# Shaping a nanobody against an actinomycete methyltransferase family protein

Target sequence: MTDARLGGIVAWWSIVHTPPQVLPTIVAEFHRTLAPGGHLLLGFHAGDELVRRDRAYGHPVTVESYRHPPERVAGLLERVGFTVTARLVTQEPDAPQGACLLARRPAAG

Starting nanobody (VHH): QVQLVESGGGLVQAGGSLRLSCAASGFTSGPYASYWYRQAPGKEREWVAAIFKKDGGTEYADSVKGRFTISRDNAKNTVYLQMNSLKPEDTAVYYCYVINDDNYWGQGTQVTVSA

The site spans two largely helical stretches of the target, Gln21 to Arg32 and Arg72 to Gly81, plus Arg105 on a strand. Target Pro24, Ala28 and Val80 offer a nonpolar patch, accompanied by His31, Glu78 and several arginines. All three binder CDR loops take part, while framework Trp47 meets target Pro24 and Thr25, and framework Asp62 hydrogen-bonds to target Gln21.

All structures and shifts in binding here are computed, with no measurement to confirm them. Numbering runs sequentially along each chain and follows no antibody scheme. Each round modifies the current lead, initially the starting nanobody.

## 1. Y35R + Y97T + N103I

Binder Tyr35 lies against target Pro24 and Ala28 and hydrogen-bonds to the Pro24 backbone. Tyr97 grazes target Ala28 and Arg32, while Asn103 hydrogen-bonds to target His31 and touches Arg32.

The variant scores far below the start. No reliable binding arrangement emerges, perhaps because arginine brings a charge onto the nonpolar patch.

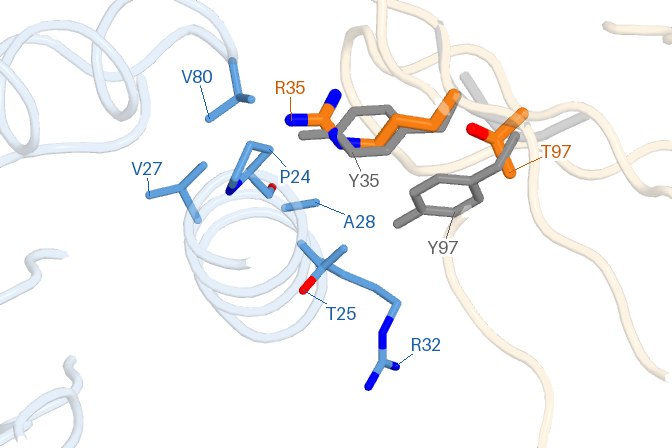
Y35R and Y97T are overlaid on the earlier pose near target Pro24, Ala28 and Arg32, with old side chains gray, new ones orange and target residues blue. Each close-up shows one of several predicted models, with close polar atoms joined by dashes; the text goes by what most predictions agree on, which may be fewer bonds.

## 2. Y35F + E59F + D101N

Besides Tyr35, this round replaces Glu59, which touches target Pro24 and forms salt bridges with Arg72 and Arg79, and Asp101, whose backbone hydrogen-bonds to target Arg105.

The set is predicted to be strongly deleterious, and the binder's placement becomes uncertain. Phenylalanine can supply neither tyrosine's hydroxyl nor glutamate's charge, and either loss could matter.

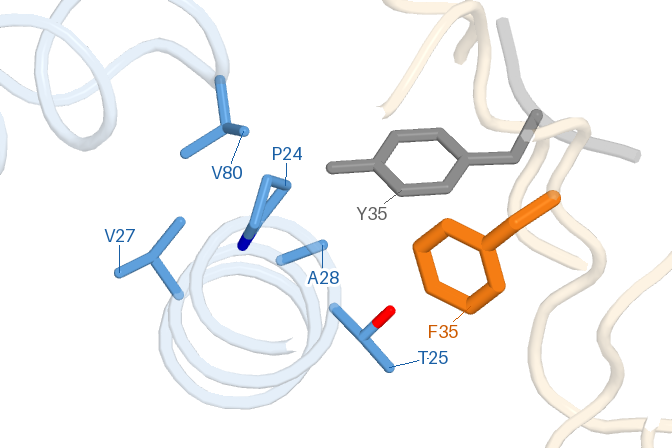
Y35F appears beside target Pro24, Ala28 and Val80.

## 3. Y32F + Y35M + N103T

Tyr32 in CDR1 rests against target Val80 and Gly81. Tyr35 and Asn103 hydrogen-bond to target Pro24 and His31, respectively.

This combination scores far below the lead and yields no dependable complex. Methionine lacks the ring and hydroxyl of Tyr35, so hydrophobicity alone may be insufficient there.

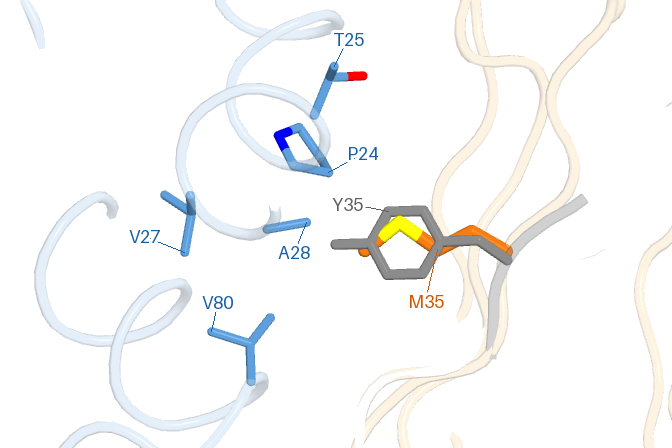
Y35M is shown with target Pro24, Ala28 and Val80.

## 4. I99T + N100T + D102W

In CDR3, Ile99 nestles against target Ala28, His31 and Val80, Asn100 brushes target His31, and Asp102 forms a salt bridge with target Arg5.

The replacements are predicted to be highly deleterious, leaving the docking unresolved. Shrinking a nonpolar contact while removing a charge pair is a plausible cause.

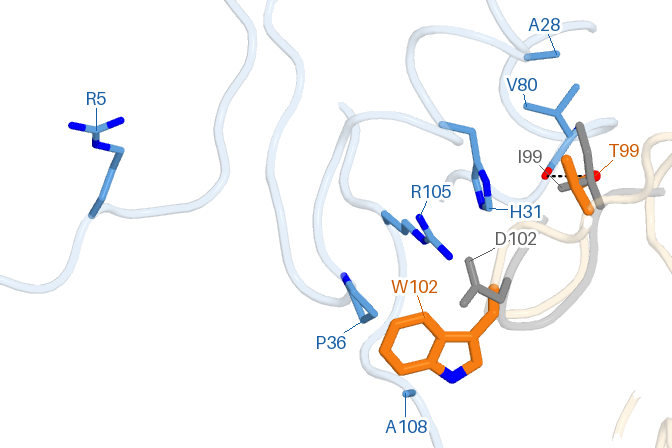
I99T and D102W appear with target Arg5, Ala28, His31 and Val80.

## 5. Y32H + F52Y + N103D

Tyr32 contacts target Val80 and Gly81, Phe52 in CDR2 leans on target Arg79, and Asn103 meets target His31 and Arg32.

The variant scores above the start and becomes the current lead, carrying all three replacements forward. Each new residue keeps its predecessor's contacts. Elsewhere, binder Asp102 gains a salt bridge with target Arg105, while binder Lys54 trades its bridge to target Glu78 for simple packing. Extra negative charge at 103 may suit the nearby arginines, although no single replacement can take the credit.

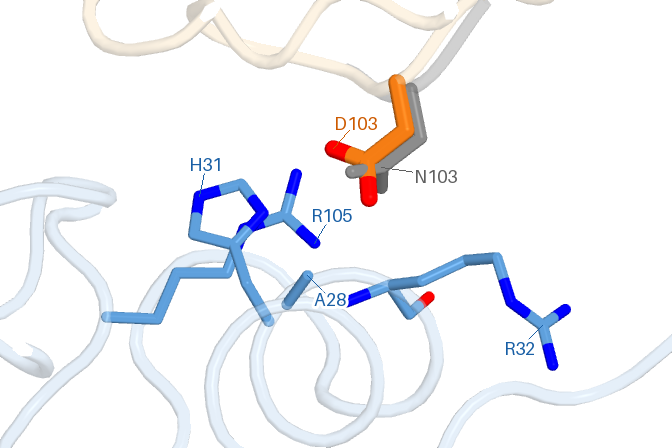
N103D is shown among target Ala28, His31, Arg32 and Arg105.

## 6. E59W + D101E + D103N

Glu59 pairs with target Arg72 and Arg79, the Asp101 backbone bonds to target Arg105, and Asp103 meets target His31 and Arg32.

The result scores far below the current lead, with no trustworthy placement. Removing two negative charges probably suits this arginine-rich site poorly.

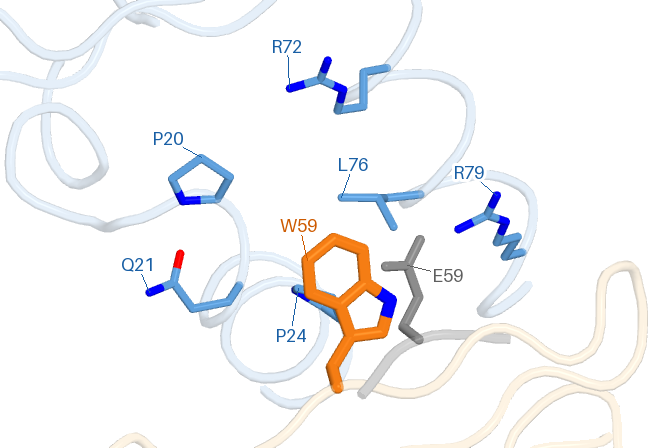
E59W appears near target Pro24, Arg72 and Arg79.

## 7. Y52Q + I99S + D103Q

Tyr52 lies along target Arg79, Ile99 covers target Ala28, His31 and Val80, and Asp103 hydrogen-bonds to that same histidine.

A large deleterious effect is predicted, and new contacts cannot be assigned. Exchanging a ring and a branched hydrocarbon for smaller polar groups likely sacrifices packing.

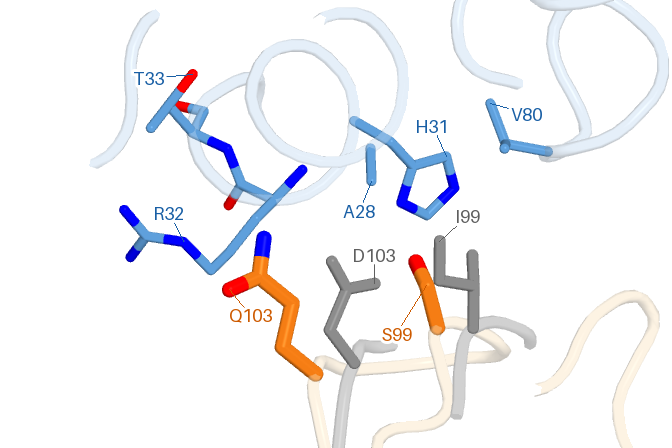
D103Q and I99S are overlaid on the earlier pose near target Ala28, His31 and Arg32.

## 8. Y52D + E59D + D102N

Tyr52 and Glu59 both engage target Arg79, with Glu59 also reaching target Arg72 and Pro24. Asp102 bridges to target Arg5 and Arg105.

This variant scores far below the lead and finds no convincing orientation. Acidity alone seems inadequate: aspartate offers no ring at 52 and has less reach than glutamate at 59.

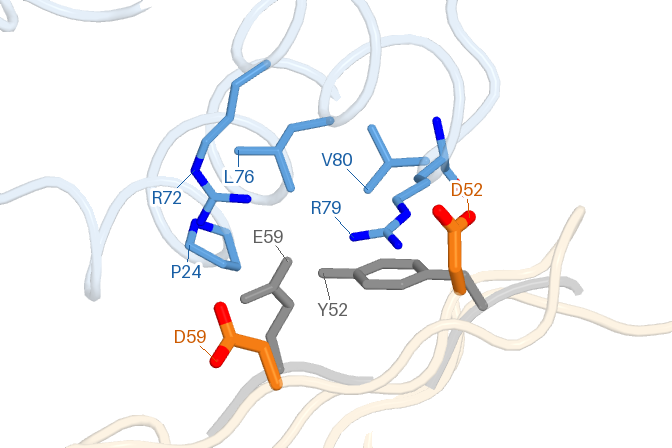
E59D and Y52D are superimposed on the earlier pose beside target Arg72 and Arg79.

## 9. S34T + K54R + N100G

Ser34 in CDR1 has no persistent target contact. Lys54 in CDR2 touches target Glu78, and Asn100 only skims target His31.

The set is predicted to be beneficial, and all three replacements enter the current lead. Arg54 both touches target Glu78 and forms a salt bridge with it, while Thr34 and Gly100 add no contacts. Arginine's broad charged group may reach the carboxylate more readily, though the other two replacements could help through loop shape.

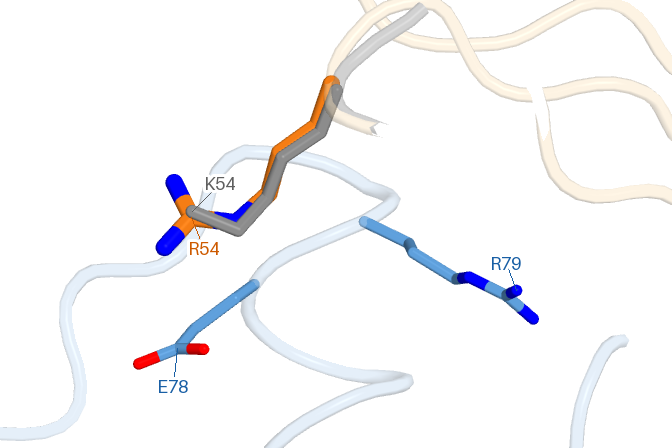
K54R is shown with target Glu78 and Arg79.

## 10. Y52Q + E59T + G100R

Tyr52 contacts target Arg79, Glu59 bridges to target Arg72 and Arg79, and Gly100 lightly touches target His31.

The design scores far below the new lead and docks differently. Gln52 meets target Glu78 and hydrogen-bonds to target Thr83 and the Phe82 backbone. Thr59 touches target Arg79, and Arg100 finds no steady partner. These contacts apparently fail to make up for the ring and salt bridges.

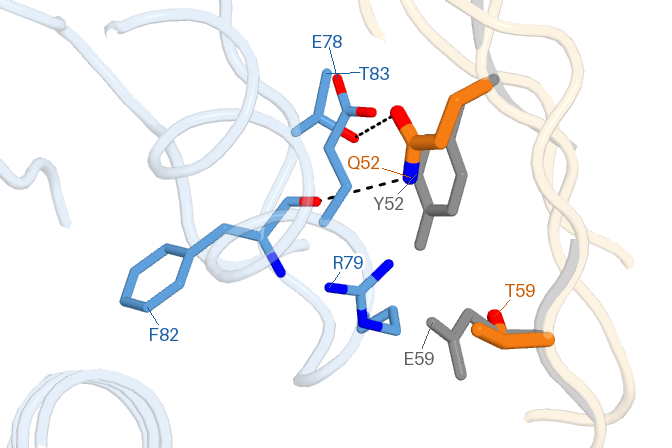
Y52Q and E59T appear near target Glu78, Arg79, Phe82 and Thr83, with the old binder overlaid on the new pose.

## 11. R54K + G57F + D103N

Arg54 pairs with target Glu78, and Gly57 in CDR2 grazes target Arg79. In this lead, Asp103 hydrogen-bonds to target His31 and the Arg32 backbone.

The variant scores below the lead. Lys54 keeps the salt bridge but loses packing, Phe57 rests on target Arg79, and Asn103 retains the bond to target His31 but not the backbone bond. Contacts also shift elsewhere: binder Tyr37 gains a hydrogen bond to target Thr25, while binder Tyr35 leaves target Val80. The two reversions may contribute, but so may the bulk of Phe57.

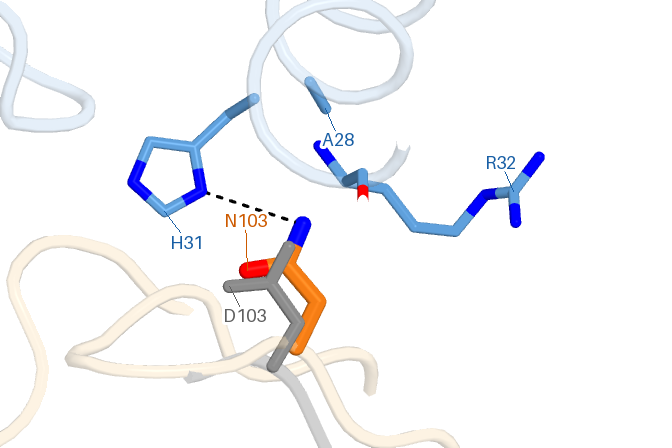
D103N is shown beside target Ala28, His31 and Arg32.

## 12. Y35M + I99F + G100L

Tyr35 and Ile99 share target Ala28 and Val80, while Gly100 has marginal contact with target His31.

These replacements are predicted to be severely deleterious, and no clear complex forms in the model. All three new residues are hydrophobic, which suggests that the patch needs a particular shape too.

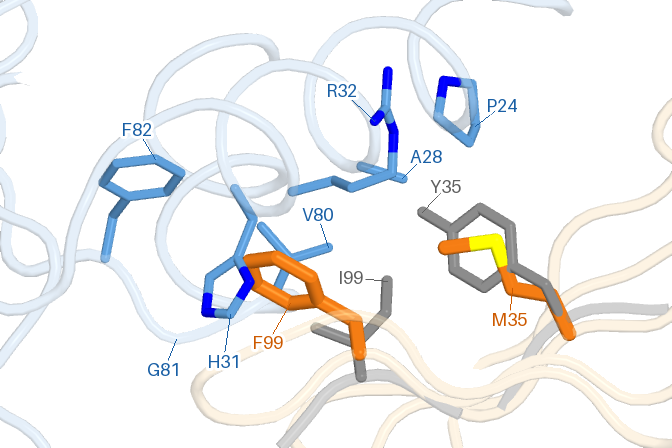
I99F and Y35M are overlaid on the earlier pose near target Pro24, Ala28, His31 and Val80.

## 13. Y35I + Y52W + G57A

Tyr35 covers the nonpolar patch and bonds to the target Pro24 backbone. Tyr52 presses against target Arg79, which Gly57 merely brushes.

The trio scores far below the lead, its position uncertain. Isoleucine cannot preserve that hydrogen bond, and tryptophan may crowd the arginine.

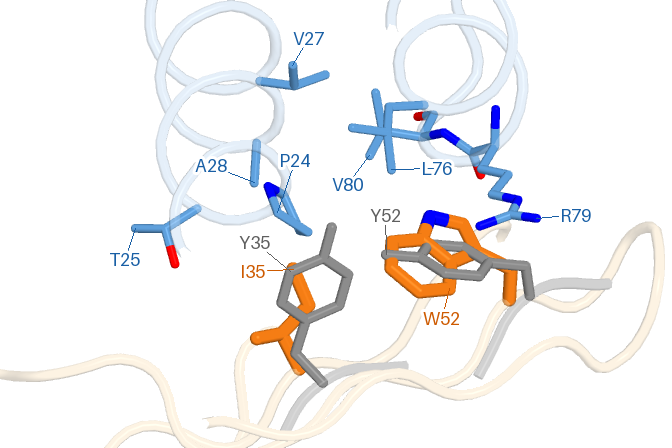
Y52W and Y35I appear with target Pro24, Ala28, Arg79 and Val80.

## 14. A33Y + R54D + Y97N

Ala33 in CDR1 skims target Arg79, Arg54 bridges to target Glu78, and Tyr97 in CDR3 grazes target Ala28 and Arg32.

The prediction is strongly deleterious, with no reliable contacts to inspect. Asp54 would face another acid, making repulsion a likely contributor.

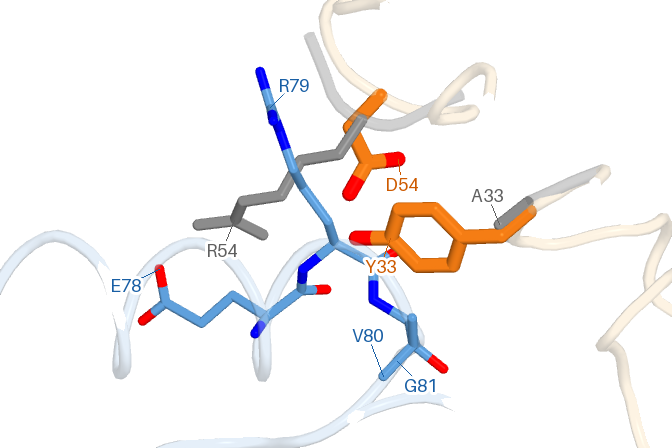
A33Y and R54D are superimposed on the earlier pose near target Glu78 and Arg79.

## 15. H32I + Y52F + K53R

Binder His32 lies against target Val80 and Gly81, and Tyr52 against target Arg79. Lys53 has no lasting target partner.

This set scores far below the lead and cannot be placed with confidence. The contacts do not explain why. Phe52 is compatible with the starting interface, so suspicion leans toward the other replacements or the combination.

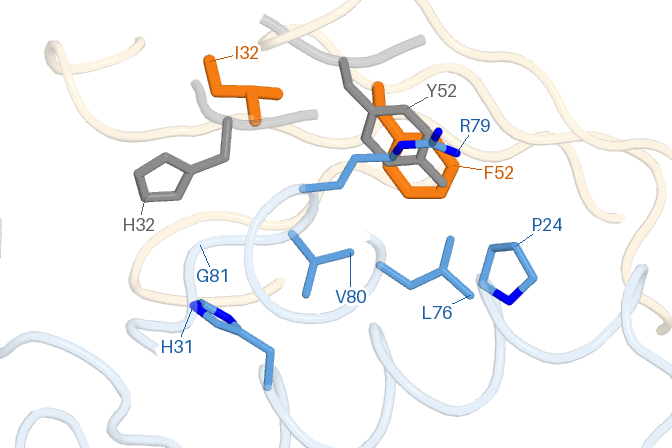
Y52F and H32I are shown with target Arg79, Val80 and Gly81.

## 16. Y97G + I99F + D101G

Tyr97 lightly contacts target Ala28 and Arg32, Ile99 fits against target Ala28, His31 and Val80, and the Asp101 backbone bonds to target Arg105.

The changes are predicted to be highly deleterious, leaving no well-defined binding mode. Two more glycines may loosen CDR3, and phenylalanine may fit poorly at 99.

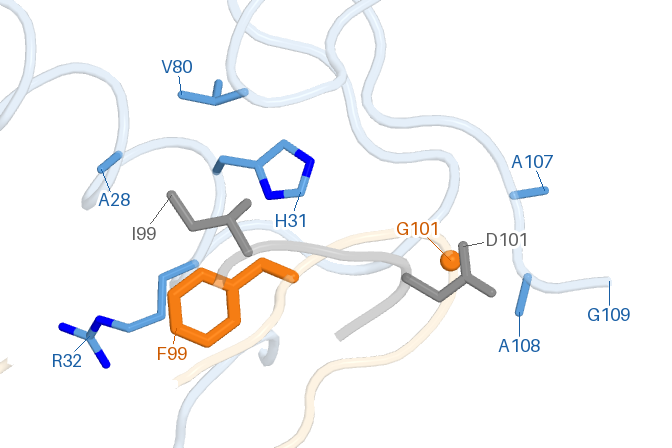
I99F and D101G appear with target Ala28, His31, Val80 and Ala108.

## 17. E59I + I99L + D103N

Glu59 engages target Pro24, Arg72 and Arg79, Ile99 contacts target Ala28, His31 and Val80, and Asp103 bonds to target His31 and Arg32.

The variant scores far below the lead. Leu99 keeps the same partners, but Ile59 retains only target Pro24 and Asn103 only target His31. Binder Asp62 also loses target Gln21. With the nonpolar contacts largely intact, lost salt bridges and hydrogen bonds are the likelier cause.

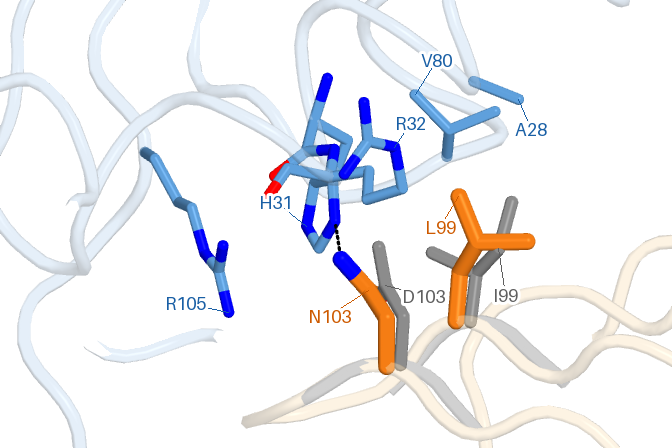
I99L and D103N are shown among target Ala28, His31, Arg32 and Val80.

## 18. Y52W + D55P + D103L

Tyr52 rests on target Arg79, which also forms a salt bridge with binder Asp55. Asp103 hydrogen-bonds to target His31 and Arg32.

The combination is predicted to be strongly deleterious, and its docking is unresolved. Losing two carboxylates probably hurts, and proline may distort CDR2.

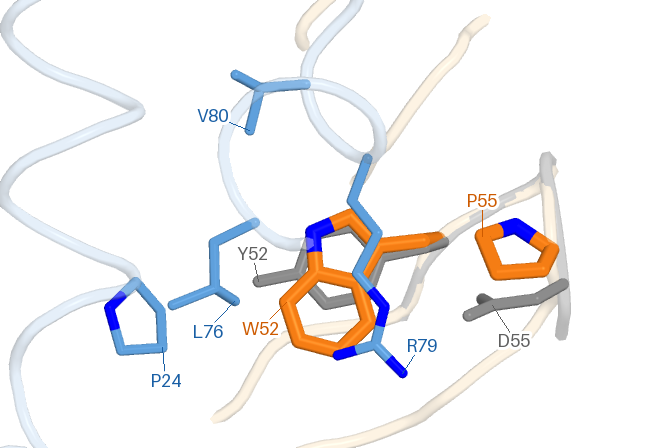
Y52W and D55P are overlaid on the earlier pose near target Leu76, Arg79 and Val80.

## The resulting design

The best design is the lead from round 9, carrying Y32H + S34T + F52Y + K54R + N100G + N103D. It scores far above the start, and its interface is predicted with moderate confidence.

Final sequence: QVQLVESGGGLVQAGGSLRLSCAASGFTSGPHATYWYRQAPGKEREWVAAIYKRDGGTEYADSVKGRFTISRDNAKNTVYLQMNSLKPEDTAVYYCYVIGDDDYWGQGTQVTVSA

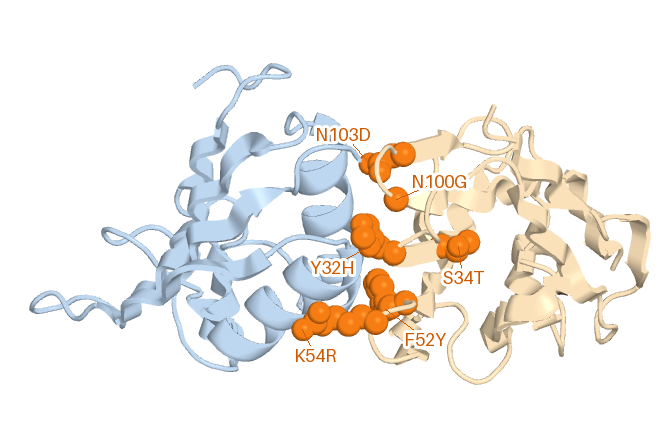
The whole complex shows the target in pale blue and the binder in pale orange, with side chains changed from the start as orange spheres.

## What this target wants from a binder

Replacements always come in threes here, so preferences at single positions are inferences. The predictions favor Tyr35 and Ile99 over the target's nonpolar patch, with the tyrosine also bonding to the backbone of target Pro24. Binder His32, Trp47 and Asp62 extend the contact surface.

Around this core, they favor complementary charge with adequate reach: Glu59 for target Arg72 and Arg79, Asp55 and an aromatic Tyr52 for target Arg79, and a basic residue, best Arg54, for target Glu78. In CDR3, they favor Asp101 and Asp102 beside target Arg105, and Asp103 beside target His31 and Arg32.

They disfavor combinations that replace Tyr35, put polar or aromatic residues at 99, shorten or neutralize Glu59, remove or enlarge the ring at 52, or reverse the charge at 54.